# Editing a nanobody against a Nitrososphaera FeS cluster biogenesis protein

The target is an FeS cluster biogenesis domain-containing protein from Nitrososphaera sp.

Target sequence: MVRITVSPDAARYLIRKMKRPNVIVYRDIFRAKRGSVFILRVRAADGREPGGQFEASDHAGVTVWVESEFLRRLAPGEGISIGLDRGLIKSLKVEMASERISALA

Starting nanobody, numbered sequentially along the chain: QVQLVESGGGLVQPGGSLRLSCAASGFTLSDDRINWYRQVPGQGLEWVTSIKADGTKAYADSVKGRFTVSRDNPKSTVSLQMNSLKPEDTGVYYCMALRSRRGIVMHWGQGTQVTVSS

Computed backbone of the complex, before any changes:
């Protein structure tokens, strides 16, 4: 089971901006001659659902859609956290989240 | 240019051993979590094992006790020792480096073929 969290700041930001806040977490794939590189990205979408294979879950009043292929590639105990980057322009960010190992043993 | 390269695959008899290597070029692995996966033709990827930056290891039940993962951070390599190999271990083995410091970036190698057959 993958743990997903949305920080209070991110949830507040999305709810203020949107009627039906969706967050889409997807792989941005770069071609490489010797394998491939994926960057995990996050964007907001008001009420729109992504195409393709995504799994939805509700967190803190926000619907989080995560690409199924990314979820299948996580090791047990790995998860993600959706946060707010407070640079010059506020933007969403996605980071890895760790479960406490003793709770999963 | 950055890349992640697996090596050490080959043909081995049941009960035999192989040692796979995963080496980074153009970047270092010291902060990365490394996952090993395998793919049998016609099936999806199966997670095999993980090793975190701090050395914490995890294994799929199907390989526990037979496989050992280790890392050598100064050399930017990870190794997978596979013992007591079975025909069902046959597949293409991929390593994946997961960098989570400054976003989430995944590097995937091209894979190395492991064939367990008499």
């Amino acid at each position: 089971m993958v743990r997903i969290t949305v920080s209070p700041d991110a949830a507040r930001y999305l709810i203020r901006k949107m009627k039906r806040p969706n967050v889409i977490v997807y792989r941005d794939i770069f071609r490489a001659k010797r394998g491939s590189v994926f960057i995990l990205r996050v964007r907001a979408a008001d009420g729109r659902e992504p195409g393709g294979q995504f799994e939805a879950s509700d967190h803190a009043g926000v619907t989080v859609w995560v690409e199924s292929e990314f979820l299948r590639r996580l090791a047990p105990g790995e998860g993600i956290s959706i946060g707010l980057d407070r640079g010059l322009i506020k933007s969403l960010k996605v980071e890895m989240a760790s479960e406490r190992i003793s709770a999963l043993a | 240019q950055v890349q992640l390269v697996e090596s050490g695959g080959g043909l081995v008899q049941p009960g035999g051993s192989l040692r796979l290597s995963c080496a980074a070029s153009g970047f270092t692995l010291s902060d990365d979590r490394i996952n090993w996966y395998r793919q049998v033709p016609g099936q999806g990827l199966e997670w095999v094992t993980s090793i975190k930056a701090d050395g914490t290891k995890a294994y799929a039940d199907s390989v526990k006790g037979r496989f050992t993962v280790s890392r050598d951070n100064p050399k930017s390599t990870v190794s997978l020792q596979m013992n007591s190999l079975k025909p069902e271990d046959t597949g293409v083995y991929y390593c994946m480096a997961l960098r989570s410091r400054r976003g989430i970036v995944m590097h995937w190698g091209q894979g190395t073929q492991v064939t367990v057959s008499s």

All structures and binding changes here are computed predictions rather than measurements.

## CDR2 and CDR3

The first variant makes K52S in the binder's CDR2. Lys52 has no assignable contacts, since the starting design cannot be placed reliably. What is the expected effect on binding?

Prediction: Binding is enhanced. Ser52 rests against target Ile101, a hydrophobic loop residue that may prefer an uncharged neighbour. This variant becomes the incumbent, the best design so far and the base for further edits.

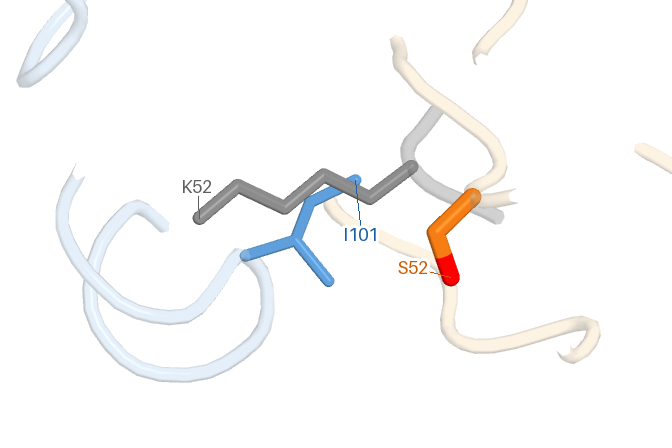
K52S beside target Ile101, with the old side chain gray, the new one orange and the target blue. Here and below, any dashes link polar atoms that lie close in one sampled model; the description keeps to bonds found in a majority of the models.

Binder Thr56 touches target Ile101 and Ser102. In CDR3, Gly103 has no steady partner, Ile104 pairs backbones with target Leu40 and contacts Val94 through Met96, and His107 meets target Val37. Does T56N+G103F+I104L+H107Y compromise recognition?

Prediction: Yes, recognition suffers. No reliable pose emerges, and no single edit can be blamed.

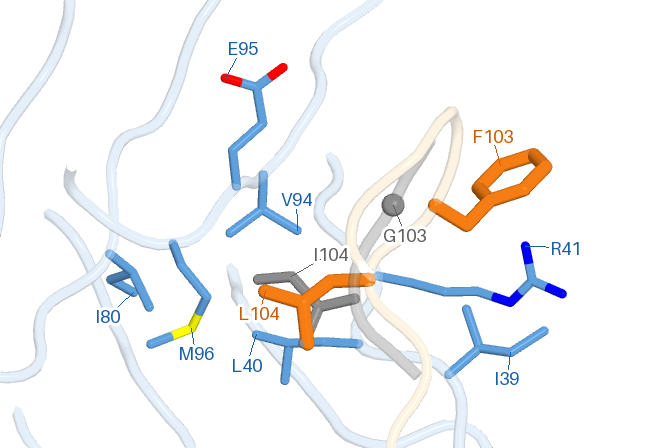
I104L and G103F near target Ile39, Leu40 and Val94.

Binder Leu98 and Ser100 both touch target Met96, Val105 meets target Ile39, and Asp31 in CDR1 lacks a steady contact. How does D31S+L98W+S100N+V105I affect the bound state?

Prediction: It is greatly stabilised, and all four edits carry forward. Trp98 hydrogen-bonds to target Glu78 while covering Met96 and Ala97, and Asn100 bonds to the target's Met96 backbone. These bonds plausibly help, though no edit is isolated.

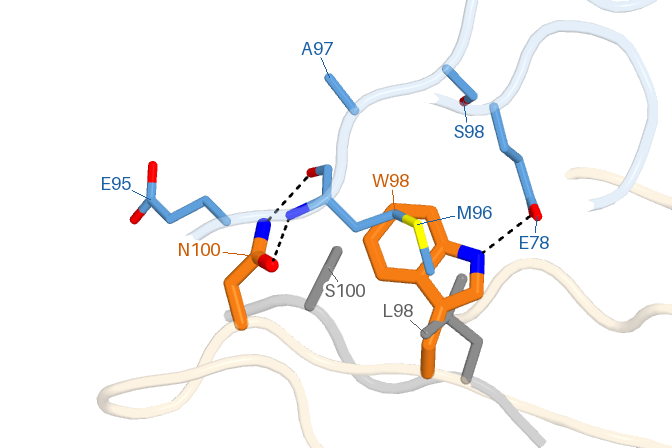
L98W and S100N with target Glu78, Glu95 and Met96.

Binder Ile51, Arg102 and Gly103 graze target Ile101, Arg41 and Leu40 respectively, while Ile104 pairs with the target's Leu40 strand. What does I51T+R102L+G103S+I104L do to binding?

Prediction: It weakens binding sharply, leaving no dependable pose. Disturbed strand pairing is one possible cause.

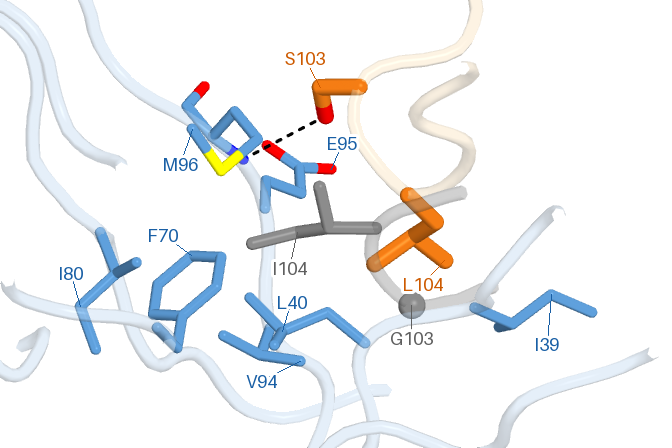
I104L and G103S near target Leu40, Val94 and Met96.

Binder Thr56 lies against target Ile101 and Ser102. What effect should T56S have?

Prediction: It enhances binding and joins the incumbent. Ser56, a methyl group smaller, keeps only target Ile101, so the contacts don't explain the gain.

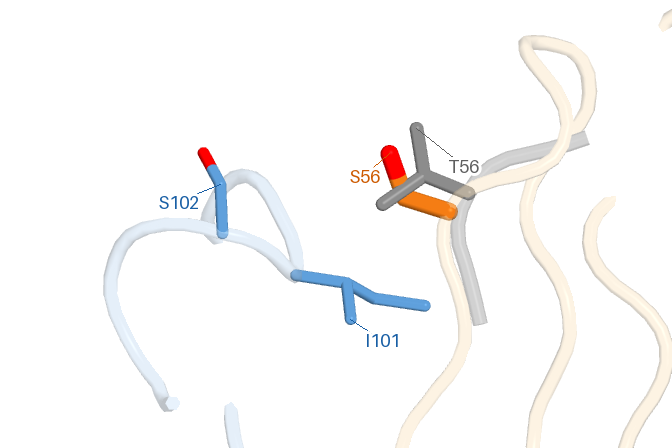
T56S beside target Ile101 and Ser102.

## CDR1 and the target's Glu78

Binder Arg33 forms a salt bridge with target Glu78 and bonds to the Pro76 backbone. Binder Ser52, Ile104 and His107 meet target Ile101, Leu40 and Val37 respectively. Does R33M+S52F+I104A+H107A compromise recognition?

Prediction: Yes, severely. The nanobody adopts a different pose, with Met33 and Phe52 against target Pro8. The added hydrophobic groups may favour that other patch.

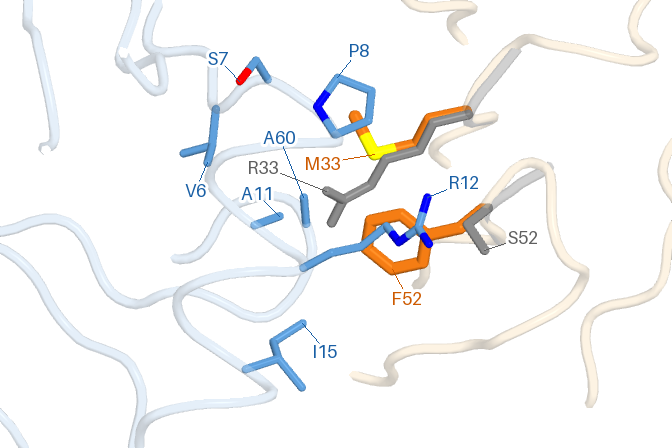
R33M and S52F near target Pro8, Ala11 and Ala60, with the old binder laid onto the new pose.

Binder Arg33 holds target Glu78, Asn100 bonds to target Met96, Arg102 brushes target Arg41, and Asp54 has no steady partner. How does the bound state respond to R33Y+D54G+N100R+R102L?

Prediction: It is strongly destabilised, and the variant cannot be placed with confidence. Losing Asn100's hydrogen bond may contribute.

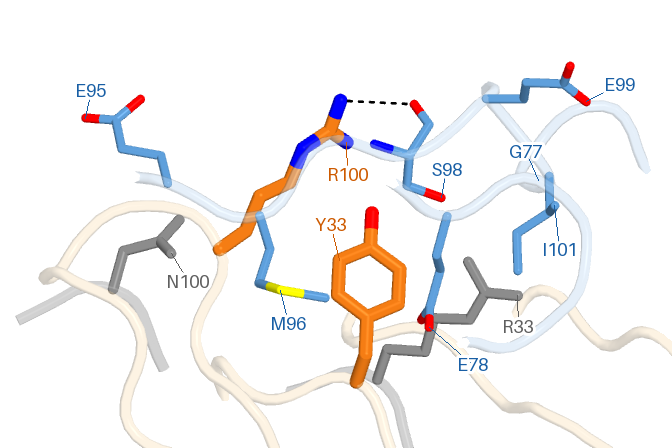
R33Y and N100R near target Glu78, Glu95 and Met96.

## Along the target's strands

Binder Ala58 grazes target Ile101, Asn100 and Ile104 both contact target Glu95, and Ile105 skims target Val37 through Ile39. What does A58R+N100S+I104V+I105V do to binding?

Prediction: It weakens binding greatly. Arg58 gains a bond to the target's Pro76 backbone, but Ser100 loses target Glu95 and Val104 loses target Val94. Thinner packing may outweigh the new bond.

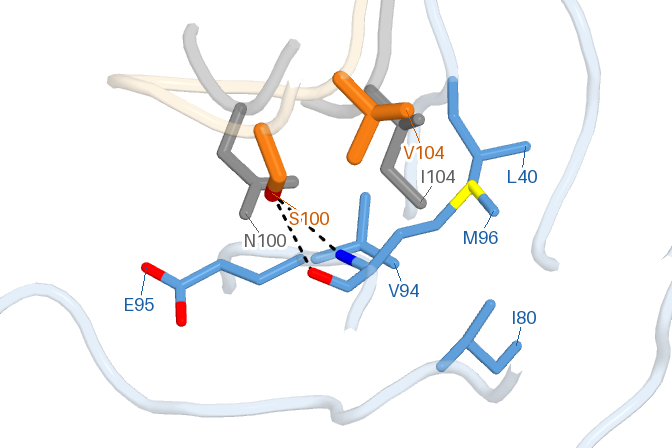
I104V and N100S with target Leu40, Val94 and Glu95.

Binder Gly103 makes only glancing contact with target Leu40 and Val94. What is the expected effect of G103Y?

Prediction: Binding is diminished. Tyr103 reaches target Ile39 and Gln110 gains target Gly35, but binder Asn100 and Trp108 lose their packing against target Glu95 and Ser36. Replacing flexible glycine may shift this version of the loop.

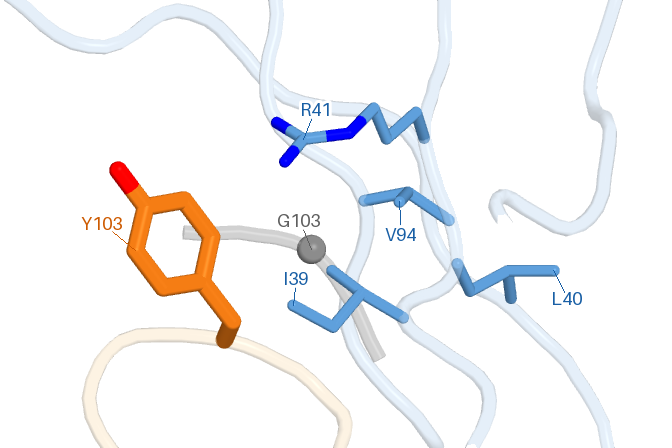
G103Y beside target Ile39, Leu40 and Val94.

Binder Ser56 rests on target Ile101, while Gly103 and Ile105 lightly touch the target's Leu40 strand. Does S56T+G103D+I105V compromise recognition?

Prediction: Yes, recognition declines. Asp103 meets target Ile39, but Thr56 has no steady contact. Undoing the helpful T56S probably accounts for some of the loss.

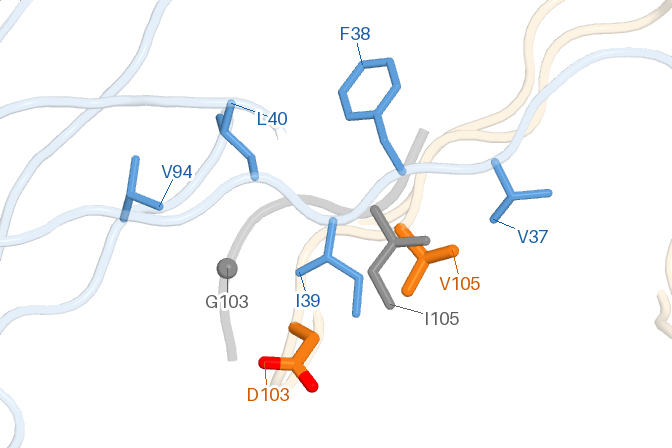
I105V and G103D along target Val37 through Leu40.

Binder Arg33 and Asn100 bond to target Glu78 and Met96, while Ser52 and Ile105 brush target Ile101 and the Phe38 strand. What is the impact of R33L+S52R+N100D+I105P on the bound state?

Prediction: It is heavily destabilised, with no trustworthy pose. Proline suits strand pairing poorly and Asp100 could repel target Glu95, though neither idea is tested alone.

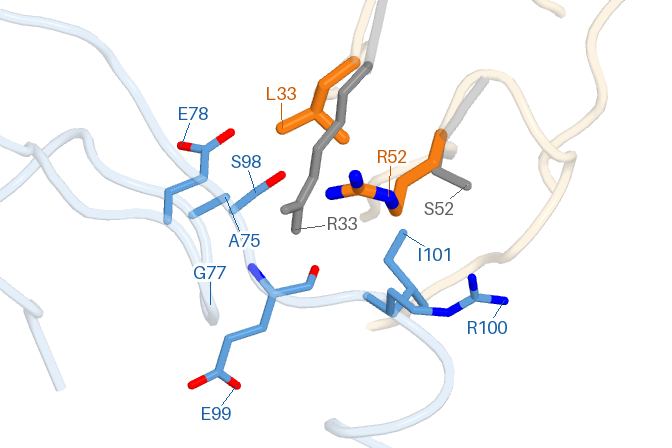
R33L and S52R near target Glu78 and Ile101, with the variant laid onto the earlier design's pose.

Binder Lys57 and Ala58 graze target Ile101, Trp98 bonds to target Glu78, and Ile104 spans target Leu40 and Val94. What does K57T+A58R+W98L+I104V do to binding?

Prediction: It weakens binding sharply. Although Arg58 bonds to target Pro76, Leu98 keeps only target Met96, and binder Asn35 also loses its bond to target Glu78. Leucine has no side-chain donor for that carboxylate, which probably matters.

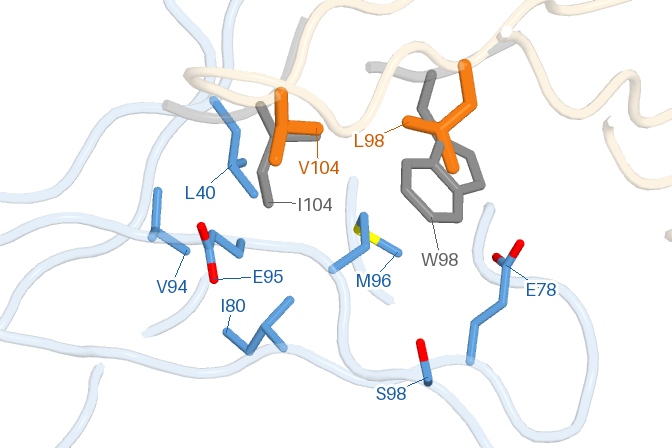
I104V and W98L with target Leu40, Glu78 and Met96.

Binder Ala58 and Gly103 just reach target Ile101 and Leu40, Arg101 has no steady partner, and Ile104 contacts target Leu40 and Val94 through Met96. What effect should A58G+R101G+G103Y+I104A have?

Prediction: Binding is enhanced, and this variant becomes the incumbent. Ala104 keeps the backbone bond to target Leu40, while binder Tyr103, Ile105 and Met106 gain packing against target Ile39, Val37 and Leu40. Since G103Y alone hurts, its companions matter, perhaps because Gly101 and Ala104 give the loop freedom to fit the ring.

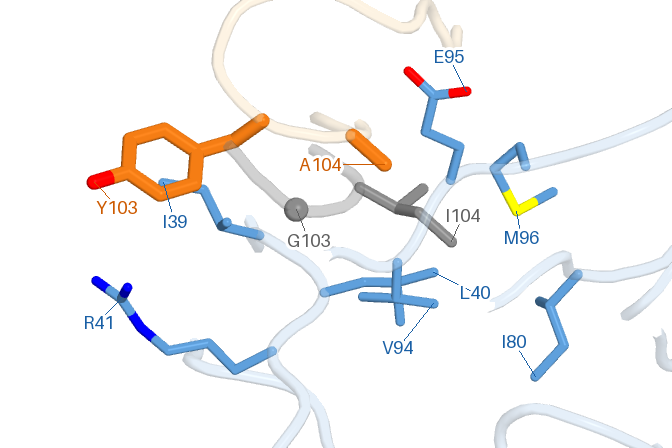
I104A and G103Y with target Ile39, Leu40 and Glu95.

Binder Lys57 skims target Ile101 through Leu104, Trp98 touches target Glu78, Met96 and Ser98, and Tyr103 covers target Ile39. Does K57T+W98L+Y103D compromise recognition?

Prediction: Yes, badly. Asp103 gains a salt bridge to target Arg41, but Leu98 again keeps only target Met96. This points to the tryptophan, although K57T accompanies its removal both times.

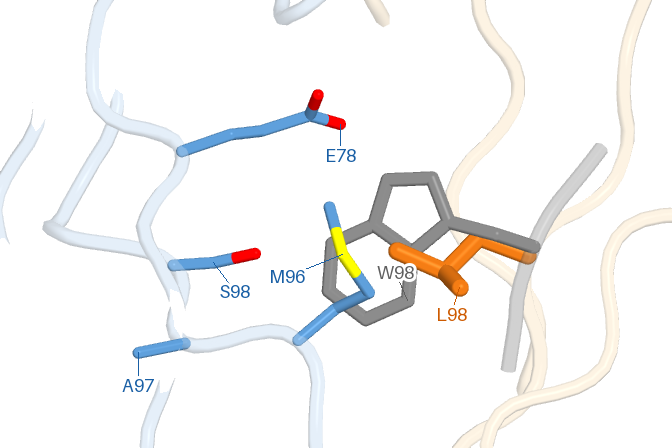
W98L beside target Glu78, Met96 and Ser98.

## Around the target's Ser98 and Ile101

Binder Arg33 now pairs with target Glu78, bonds to target Ser98 and touches target Ile101. How does R33Y affect the bound state?

Prediction: It is essentially unaltered, and the incumbent stays. Tyr33 simply leans on target Ser98, suggesting that the salt bridge is dispensable here.

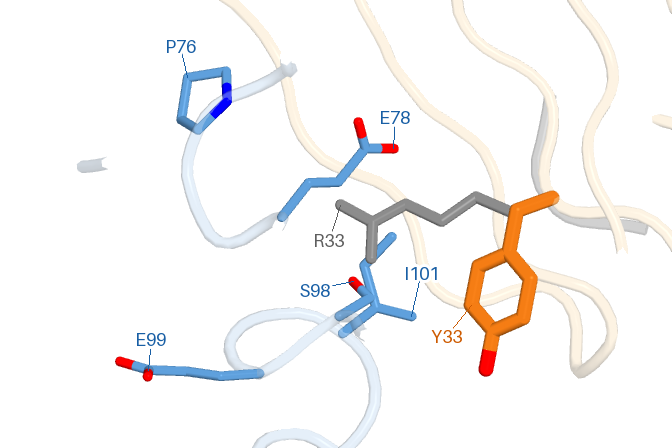
R33Y near target Glu78, Ser98 and Ile101.

Binder Ser52 only grazes target Ile101. What does S52L do to binding?

Prediction: Binding holds about steady, so Ser52 stays. Leu52 packs against target Ile101, but binder Arg33 and Asn100 lose packing with target Ile101 and Met96, perhaps cancelling the gain.

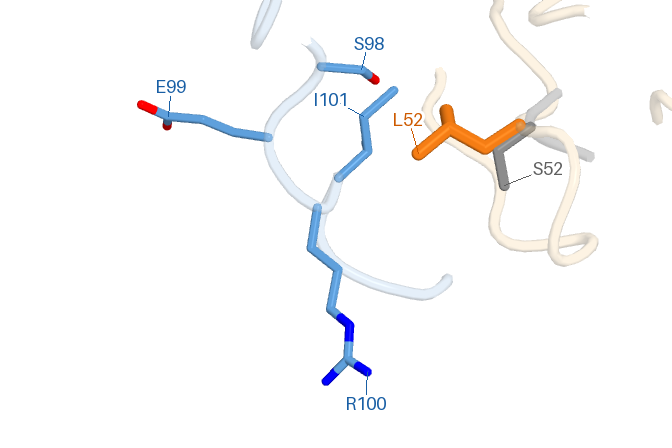
S52L beside target Ser98 through Ile101.

Binder Arg33 and Asn100 bond to target Glu78 and Met96, Gly101 brushes target Glu95, and Ile105 sits on target Val37 and Ile39. What is the expected effect of R33K+N100K+G101A+I105M?

Prediction: Binding is greatly diminished. Lys33 preserves the salt bridge, but Lys100 finds no steady partner and Met105 only skims the strand. A loosened CDR3 is the likely cause.

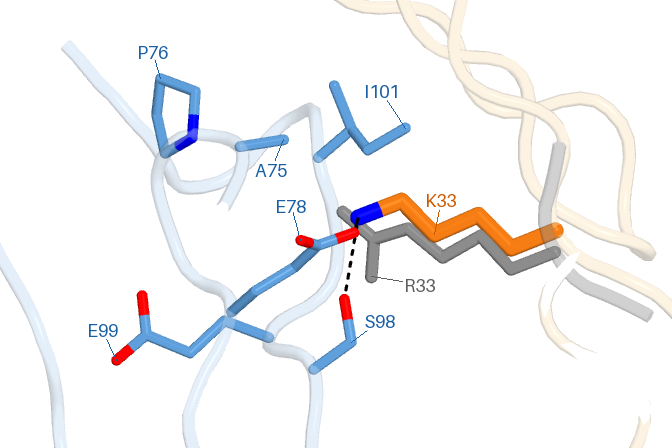
R33K near target Glu78, Ser98 and Ile101.

Binder Arg33 engages target Glu78 and Ser98, and Ser56 grazes target Arg100 and Ile101. Binder Met106 pairs backbones with target Phe38 and nestles among Phe38, Leu40, Phe70 and Met96. Does R33K+S56R+M106F compromise recognition?

Prediction: No, recognition improves, and all three edits are kept. Phe106 retains methionine's partners and Lys33 keeps both polar bonds, while Arg56 sits near the like-charged target Arg100. The aromatic ring may fill the hydrophobic patch better, but its contribution is not isolated.

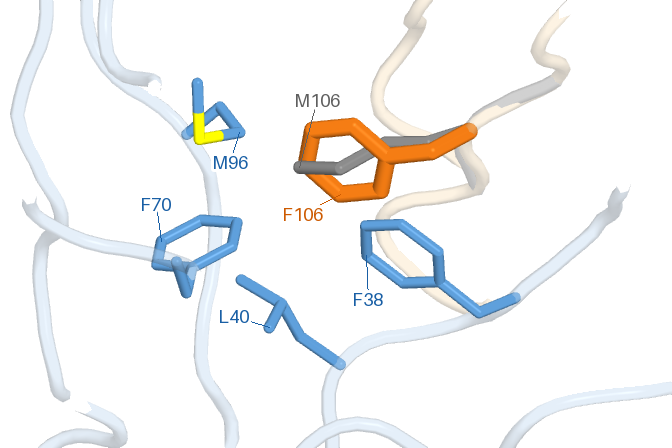
M106F among target Phe38, Leu40, Phe70 and Met96.

## What this target wants from a binder

The best design overall is predicted to bind far better than the start. It carries D31S+R33K+K52S+T56R+A58G+L98W+S100N+R101G+G103Y+I104A+V105I+M106F.

Final sequence: QVQLVESGGGLVQPGGSLRLSCAASGFTLSSDKINWYRQVPGQGLEWVTSISADGRKGYADSVKGRFTVSRDNPKSTVSLQMNSLKPEDTGVYYCMAWRNGRYAIFHWGQGTQVTVSS

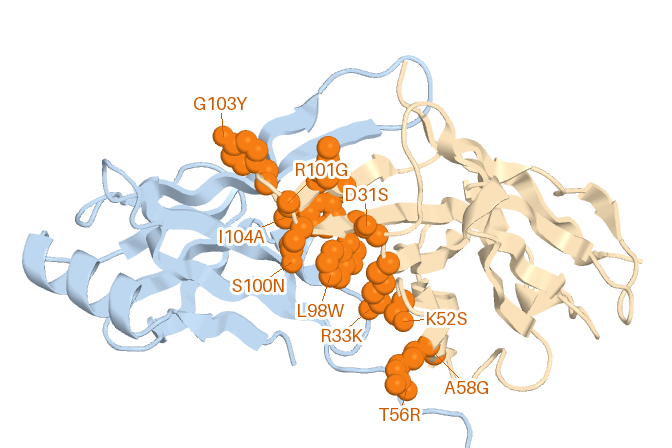
The final complex, target pale blue and binder pale orange, with side chains that differ from the start as orange spheres.

The predictions favour a CDR3 that pairs with a target strand: binder Ala104, Phe106 and the nearby framework Trp108 make backbone bonds to target Leu40, Phe38 and Ser36. Hydrophobic side chains suit this stretch, with Ile105 over target Val37 and Ile39, and Phe106 reaching target Phe70 and Met96. Tyr103 is favoured only in a combination that includes small residues at binder positions 101 and 104.

They also favour tryptophan at binder position 98, combining broad packing with a bond to target Glu78, and asparagine at 100, bonding to the target's Met96 backbone. Framework Tyr37, Leu45 and Trp47, never edited, cover target Arg73, Ala75 and Pro76. Binder position 33 accepts arginine, lysine or tyrosine, and 52 accepts uncharged serine or leucine.

The predictions argue against a positive charge at binder position 52 and, on the weaker evidence of combined edits, against replacing Trp98, Asn100 or Ile105. A new salt bridge or hydrogen bond elsewhere does not make up for those changes in the variants tried.